User: The target is the barstar (barnase inhibitor) domain-containing protein from Ectothiorhodospira.

Target sequence: MLPEAIVEAVLHGTKPIIEAPLEGELEALMETLQARGLRVVRVDRAPVFDKDTLLHALYQSCGLPAWFGFNWDALADTLGDDEIHEAKSVVLVFGHFSLLRQRSPDTCDTFLDILADATDLPHGWVRQALLLN

Starting binder sequence: NEEEENYTPEEIRENERELRRLLARAERLYAEKKAEGADPHEVRRIKFLIKVAKFLLEEKNFSRRAVDDIEERLNQ

The predicted pose of the binder on its target:
Amino acid sequence: MLPEAIVEAVLHGTKPIIEAPLEGELEALMETLQARGLRVVRVDRAPVFDKDTLLHALYQSCGLPAWFGFNWDALADTLGDDEIHEAKSVVLVFGHFSLLRQRSPDTCDTFLDILADATDLPHGWVRQALLLN
Amino acid sequence: NEEEENYTPEEIRENERELRRLLARAERLYAEKKAEGADPHEVRRIKFLIKVAKFLLEEKNFSRRAVDDIEERLNQ
Repeated sequence: MLPEAIVEAVLHGTKPIIEAPLEGELEALMETLQARGLRVVRVDRAPVFDKDTLLHALYQSCGLPAWFGFNWDALADTLGDDEIHEAKSVVLVFGHFSLLRQRSPDTCDTFLDILADATDLPHGWVRQALLLN
Repeated sequence: NEEEENYTPEEIRENERELRRLLARAERLYAEKKAEGADPHEVRRIKFLIKVAKFLLEEKNFSRRAVDDIEERLNQ
């Protein structure tokens, strides 16, 4: 998927979760989105390959509160909490999402279910999730 | 996509040596923090960094930035 198509999908699309191969440079894409005024959060700066690495990466990258419990229920609750981030204000970015899918497919499926539910919440702060490779 | 930087064989060995040194340091720190009953979030952070370092060593294909990132987080 060309970077230009991803930018159009983020700015004008209705699809909250975009899983695609990136045909370009991730940092350039993120800079373009940031220049458009979006809050862009790269989750997998360190490798994400299981539940522990996923939850810790989200905790660190999204600045989740100190009481975050490192479980699925805690994640679902925090993603819907506009006291943490303004509703629909955050674009989550994974640059190597296939690593999680390949190493921990059940974890990946659970995360995607939670993410899909969170993007439907009126107070959910995830605008889009870019699950790139 | 992120691409690996081009490293000489000597730079690859040095990066691995540094990562192994950081892993050993993290494992010692983990044991110390557990023994003293430190804050569970601090213990979890160190355990996370150990897990990442082991993964990177198994891949044998990681950047100097990944090594530096682990060191910065371990020093927090």

Advisor: Every structure and every effect on binding described here comes from computation, not from experiment.

User: In the first trial, what does Lys47Phe/Leu56Tyr do to the binder?

Advisor: Predicted binding is improved, and both mutations enter the parent sequence, the best design so far. Tyr56, on the binder's second helix, rests on target Pro47 as leucine did, while Phe47 grazes target Asp52 where lysine had no lasting contact. Among other shifts, binder Glu58 gains a salt bridge to target Arg103. Neither mutation can be credited alone.

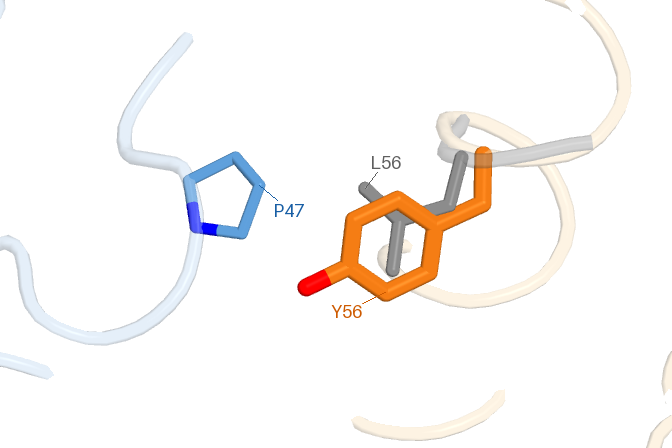
Leu56Tyr beside target Pro47, with the old side chain in gray, the new one in orange and the target in blue. In every panel, a dashed line is a polar contact in that particular model; the text goes by what most predictions agree on, which may be fewer bonds.

User: What happens with Pro40Glu/Lys51Ala/Val52Trp?

Advisor: Predicted binding is greatly reduced, with no reliable placement of the binder, so the parent sequence stays. In the parent, Lys51 lies against target Phe49 and forms salt bridges with target Asp50 and Asp52, which alanine cannot do. Binder Val52 touches target Pro47, and binder Pro40 has no stable partner. Losing the lysine is a plausible cause, though the trial does not isolate it.

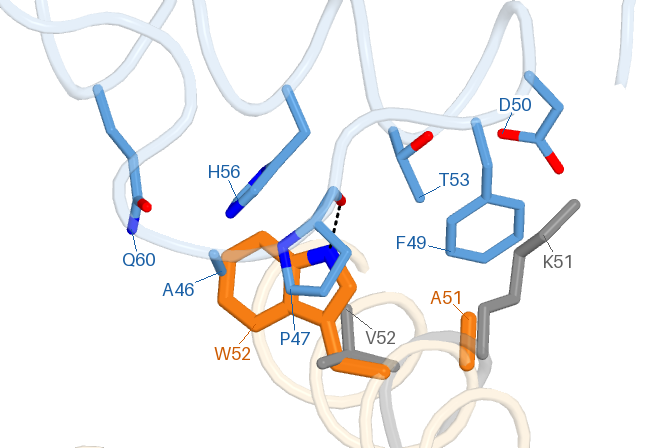
Lys51Ala/Val52Trp near target Pro47, Phe49, Asp50 and His56.

User: And Phe55Asp/Glu58Leu?

Advisor: This pair sharply reduces predicted binding and is dropped; no dependable complex emerges. Binder Phe55 normally nestles among target Pro47, Phe49, Leu99 and Arg103. Aspartate would put a charge into that largely nonpolar patch, while Leu58 gives up the salt bridge to target Arg103. Either could be costly.

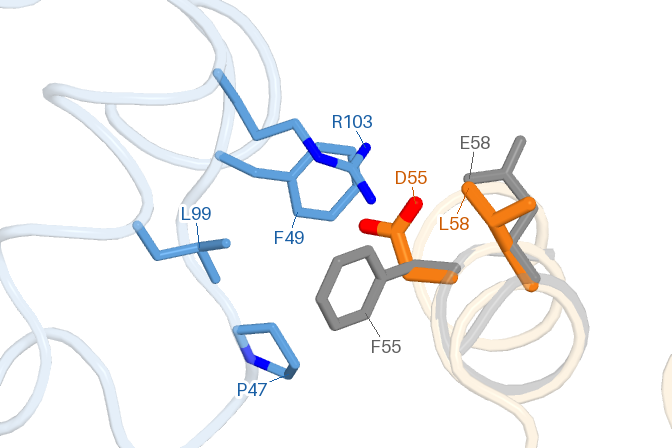
Phe55Asp/Glu58Leu overlaid on the parent's pose, with target Pro47, Phe49, Leu99 and Arg103.

User: What about Val52Trp alone?

Advisor: Predicted binding is essentially unchanged, so valine stays. Tryptophan reaches target Ala46 and His56 and hydrogen-bonds to the backbone of target Pro47, but binder His41 loses its hydrogen bond to the backbone of target Ala66. Gains and losses may cancel. The earlier triple mutant therefore probably suffers from Lys51Ala, Pro40Glu or the combination.

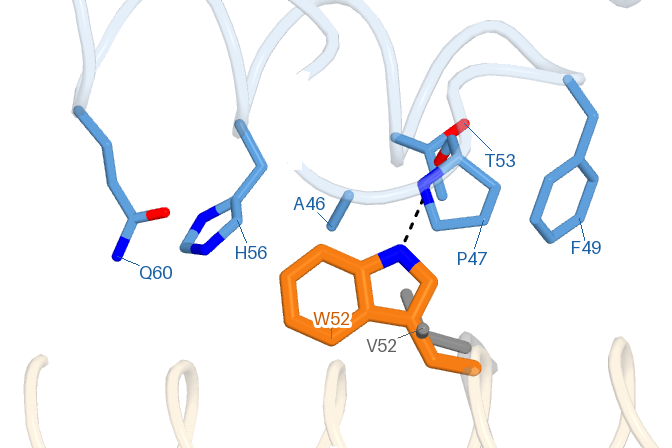
Val52Trp among target Ala46, Pro47 and His56.

User: How does Arg44Leu/Phe48Ser/Lys51Leu fare?

Advisor: It reduces predicted binding and is not kept. Leu44 still meets target Phe70, and Ser48 still meets target His56, though with a much smaller side chain. Leu51 touches target Thr53 but cannot pair with the target's Asp50 and Asp52. The missing charge pairing and aromatic ring are both likely contributors.

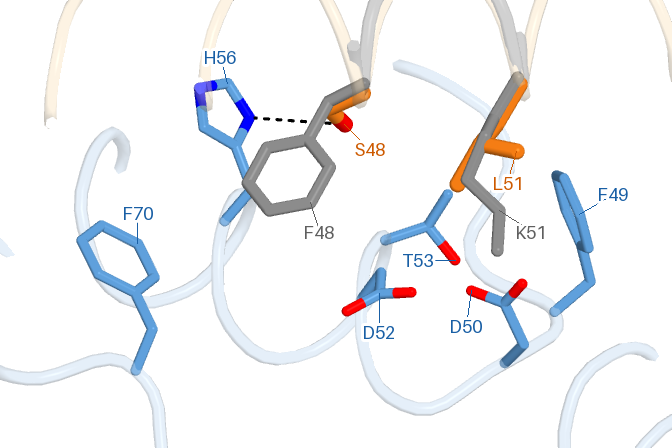
Phe48Ser/Lys51Leu with target Asp50, Asp52, Thr53 and His56.

User: What does Asn1His/Phe55Val do?

Advisor: Predicted binding is strongly reduced, the binder has no convincing position, and the pair is discarded. Binder Asn1 makes no steady contact, so suspicion falls on Phe55Val. Valine is hydrophobic, but probably too short to span the target patch from Pro47 to Leu99 as the ring does.

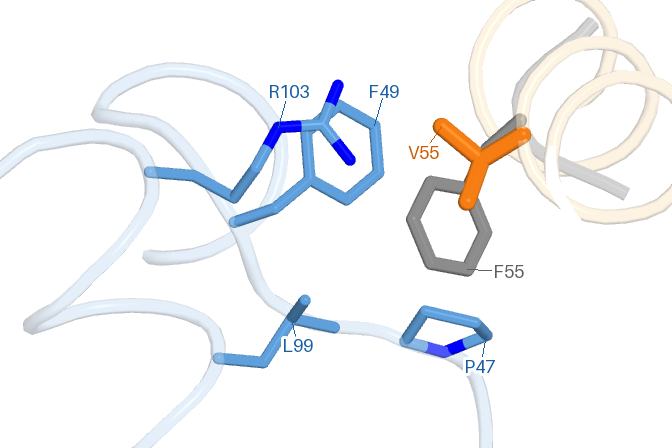
Phe55Val facing target Pro47, Phe49, Leu99 and Arg103.

User: And Phe48Thr/Lys51Val?

Advisor: Predicted binding is greatly reduced, leaving no trustworthy bound structure, and the parent sequence stands. The mutations remove the ring against target His56 and the charge facing target Asp50 and Asp52. Both new residues are also beta-branched and tend to destabilize helices, which may be why this fares worse than the trial with serine and leucine here.

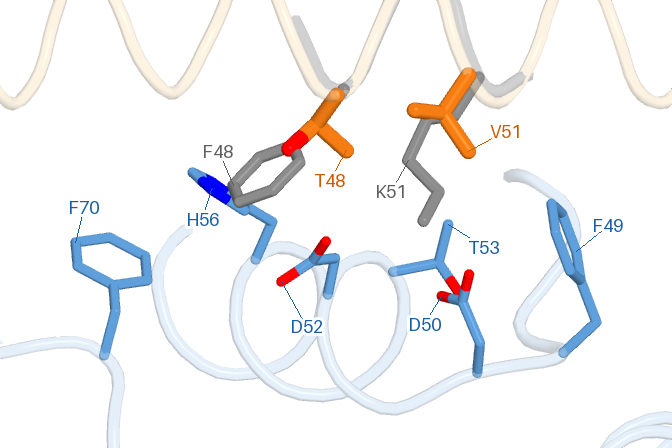
Phe48Thr/Lys51Val near target Phe49, Asp50, Asp52 and His56.

User: What comes of His41Leu/Phe48Tyr?

Advisor: Predicted binding is improved, and both join the parent sequence. Leu41 gives up histidine's hydrogen bond to the target backbone but lies against target Ala66 and Phe70. Tyr48 keeps the contact with target His56 and adds target Thr53. Leucine plausibly suits its nonpolar neighbors and tyrosine its more polar ones, though this trial cannot divide the credit.

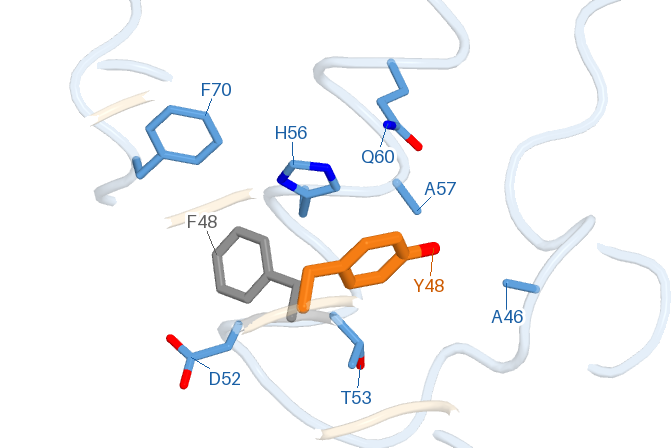
Phe48Tyr with target Thr53, His56 and Gln60.

User: What is the effect of Val52Ile?

Advisor: It improves predicted binding and is carried forward. Isoleucine retains valine's contact with target Pro47 and here also reaches target Ala46. One extra carbon seems to refine the fit, whereas the much larger tryptophan rearranges other contacts for no net gain.

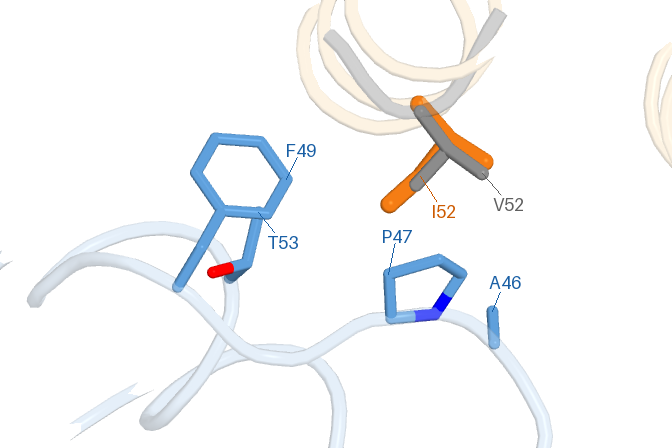
Val52Ile beside target Ala46, Pro47, Phe49 and Thr53.

User: And Asn1Ser?

Advisor: Predicted binding is about the same, and the mutation is not adopted. Neither residue at this end of the binder makes a lasting contact with the target.

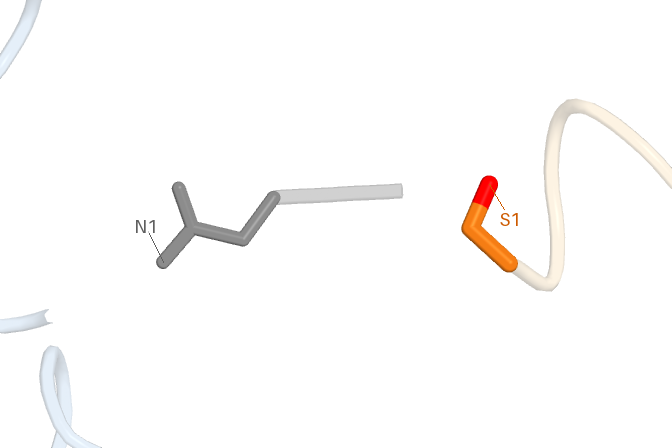
Asn1Ser, with the old binder overlaid on the new pose and no target residue near enough to draw.

User: How about Tyr48His/Phe55Gln/Glu59Ala?

Advisor: The trio severely reduces predicted binding, gives no reliable complex and is rejected. Histidine shrinks the ring against target Thr53 and His56, glutamine puts a polar amide at the patch around target Phe49, and alanine removes a salt bridge that binder Glu59 now makes with target Arg103. Their shares cannot be separated.

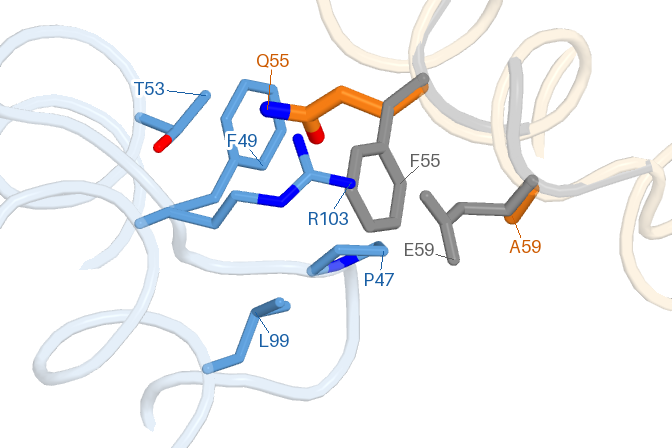
Phe55Gln/Glu59Ala superimposed on the parent's pose, near target Pro47, Phe49, Leu99 and Arg103.

User: What happens with Ile52Ala/Phe55Tyr/Glu58Arg?

Advisor: Predicted binding is greatly reduced, with no settled binding position, so none is kept. Ala52 offers less surface to target Ala46 and Pro47, Tyr55 brings a hydroxyl to a mostly nonpolar site, and Arg58 replaces attraction to target Arg103 with likely repulsion. Whether tyrosine alone would be tolerated remains open.

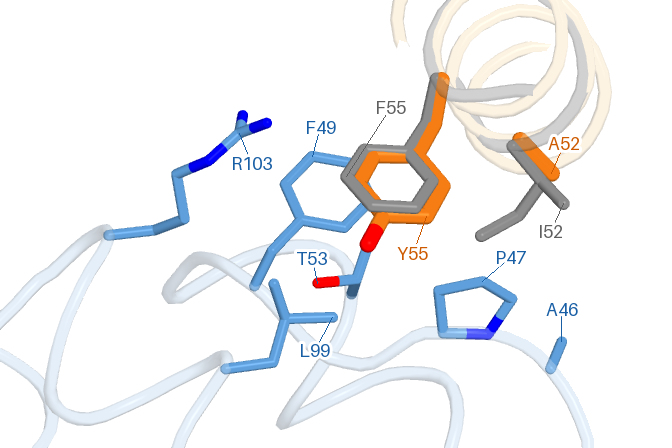
Ile52Ala/Phe55Tyr placed on the parent's pose, with target Ala46, Pro47, Phe49 and Arg103.

User: And Arg44Lys/Glu59Phe?

Advisor: Predicted binding is reduced, and the parent sequence is retained. Lys44 touches target Phe70 just as arginine does. Phe59 leans on target Arg103 instead of forming a salt bridge, and binder Phe55 loses its own contact with that arginine. This suggests Glu59Phe is the costlier mutation, without proving it.

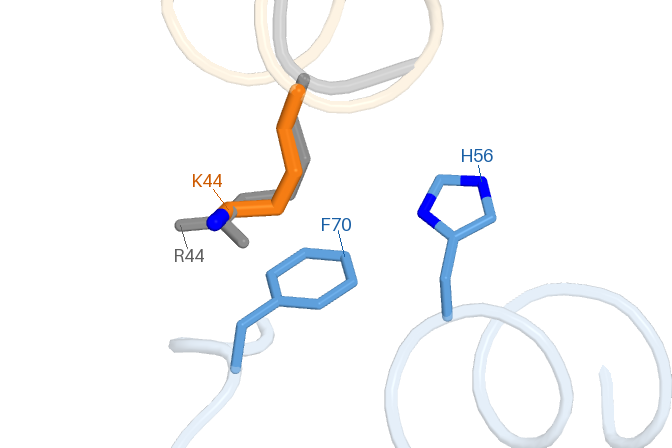
Arg44Lys near target His56 and Phe70.

User: What does Tyr48Phe do?

Advisor: This reversion reduces predicted binding, so tyrosine stays. Phenylalanine still meets target His56 but touches target Asp52 in place of Thr53. Because only the hydroxyl differs, the trial supports a contribution from tyrosine itself, perhaps through how the ring sits, since no hydrogen bond is evident.

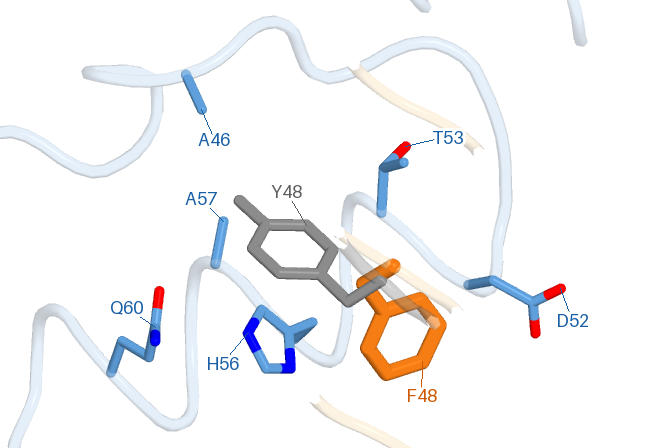
Tyr48Phe among target Asp52, Thr53 and His56.

User: How does Arg45Lys/Asn61Ala/Arg73Glu fare?

Advisor: Predicted binding is improved, and all three pass into the parent sequence. Lys45 settles against target His56, which arginine only brushed. Glu73, on the binder's third helix, hydrogen-bonds to target Gln60 as arginine did, and binder loop position 61 has no stable contact either way. Closer packing at His56 may help, but these small differences do not clearly explain the gain.

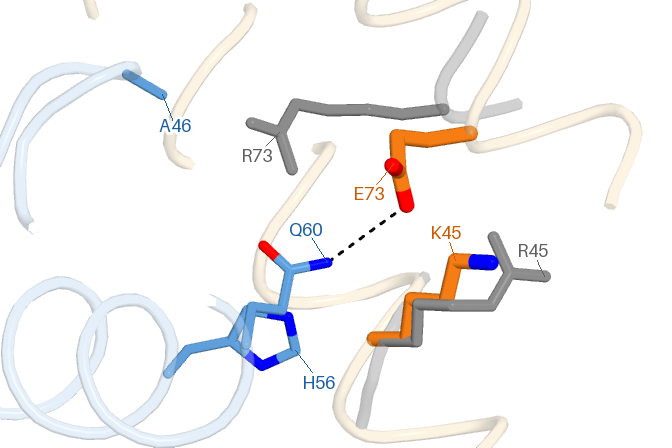
Arg45Lys/Arg73Glu with target Ala46, His56 and Gln60.

User: What about Leu41Phe?

Advisor: It reduces predicted binding, and leucine remains. In the current parent, Leu41 sits against target Tyr59 and Phe70, and phenylalanine has the same partners. The contacts do not explain the loss; the larger, rigid ring may simply fit less well.

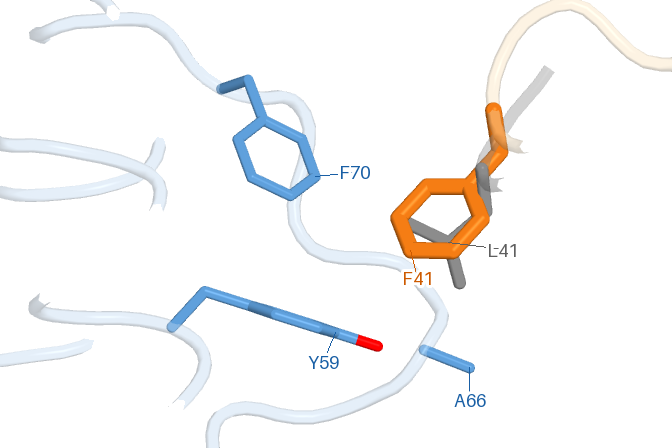
Leu41Phe beside target Tyr59, Ala66 and Phe70.

User: And Leu41Trp/Tyr48Gln?

Advisor: Predicted binding is sharply reduced, and both are dropped. Trp41 keeps target Phe70, adds target Phe68 and hydrogen-bonds to the backbone of target Ala66, but leaves target Tyr59. Gln48 keeps target His56 while trading Thr53 for Asp52, and binder Ile52 loses target Pro47. Extra bulk at one position and a missing ring at the other may shift the helix.

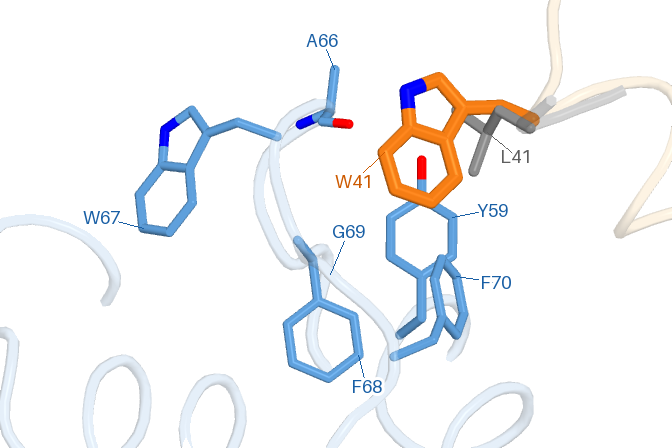
Leu41Trp near target Tyr59, Ala66, Phe68 and Phe70.

User: What is the effect of Ala61Gln?

Advisor: Predicted binding is practically unchanged, so alanine stays. Neither side chain engages the target steadily from this binder loop.

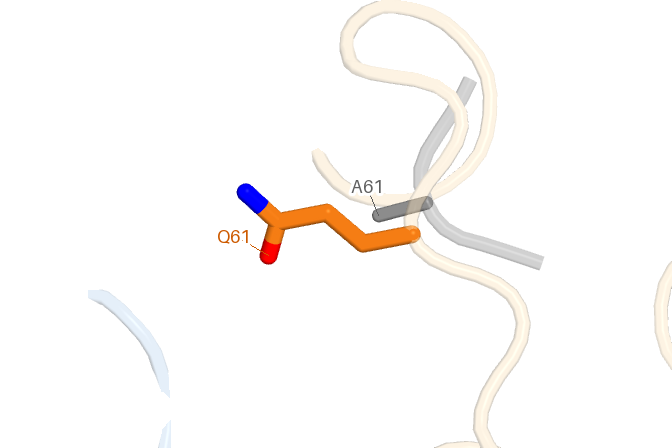
Ala61Gln, with no target residue close enough to show.

User: Which design is best overall, and what does this target want from a binder?

Advisor: The best carries His41Leu/Arg45Lys/Lys47Phe/Phe48Tyr/Val52Ile/Leu56Tyr/Asn61Ala/Arg73Glu. Its predicted binding is greatly improved over the start, and its interface is modelled with confidence.

Final binder sequence: NEEEENYTPEEIRENERELRRLLARAERLYAEKKAEGADPLEVRKIFYLIKIAKFYLEEKAFSRRAVDDIEEELNQ

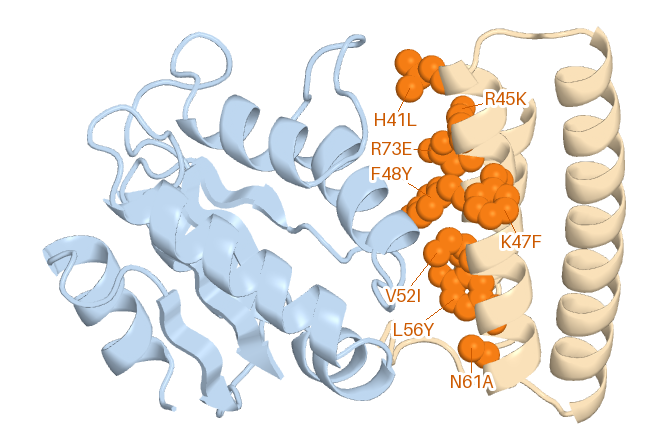
The final complex, with the target in pale blue, the binder in pale orange and side chains that differ from the start as orange spheres.

The predictions favor an interface carried mainly by the binder's second helix. Binder Phe55 covers the target patch of Pro47, Phe49, Leu99 and Arg103, with binder Ile52 and Tyr56 also on that proline. Single mutations favor isoleucine over valine at binder position 52, tyrosine over phenylalanine at 48, against target Thr53 and His56, and leucine over phenylalanine at 41, against target Tyr59 and Phe70.

Around these, the favored design matches charges, pairing binder Lys51 with target Asp50 and Asp52, and binder Glu59 with target Arg103. The long side chains of binder Arg44 and Lys45 rest on target Phe70 and His56 respectively, and binder Glu73 hydrogen-bonds to target Gln60. Binder Arg65 lies near target Arg45, a possible repulsion that no trial addresses.

In the binder, the predictions argue against bulky rings at 41, and against replacing Phe55, putting small or nonaromatic residues at 48, or removing the charges at 51 and 59, although the evidence for all but the first comes from combined mutations. Single mutations at binder loop positions 1 and 61 offer no clear predicted gain.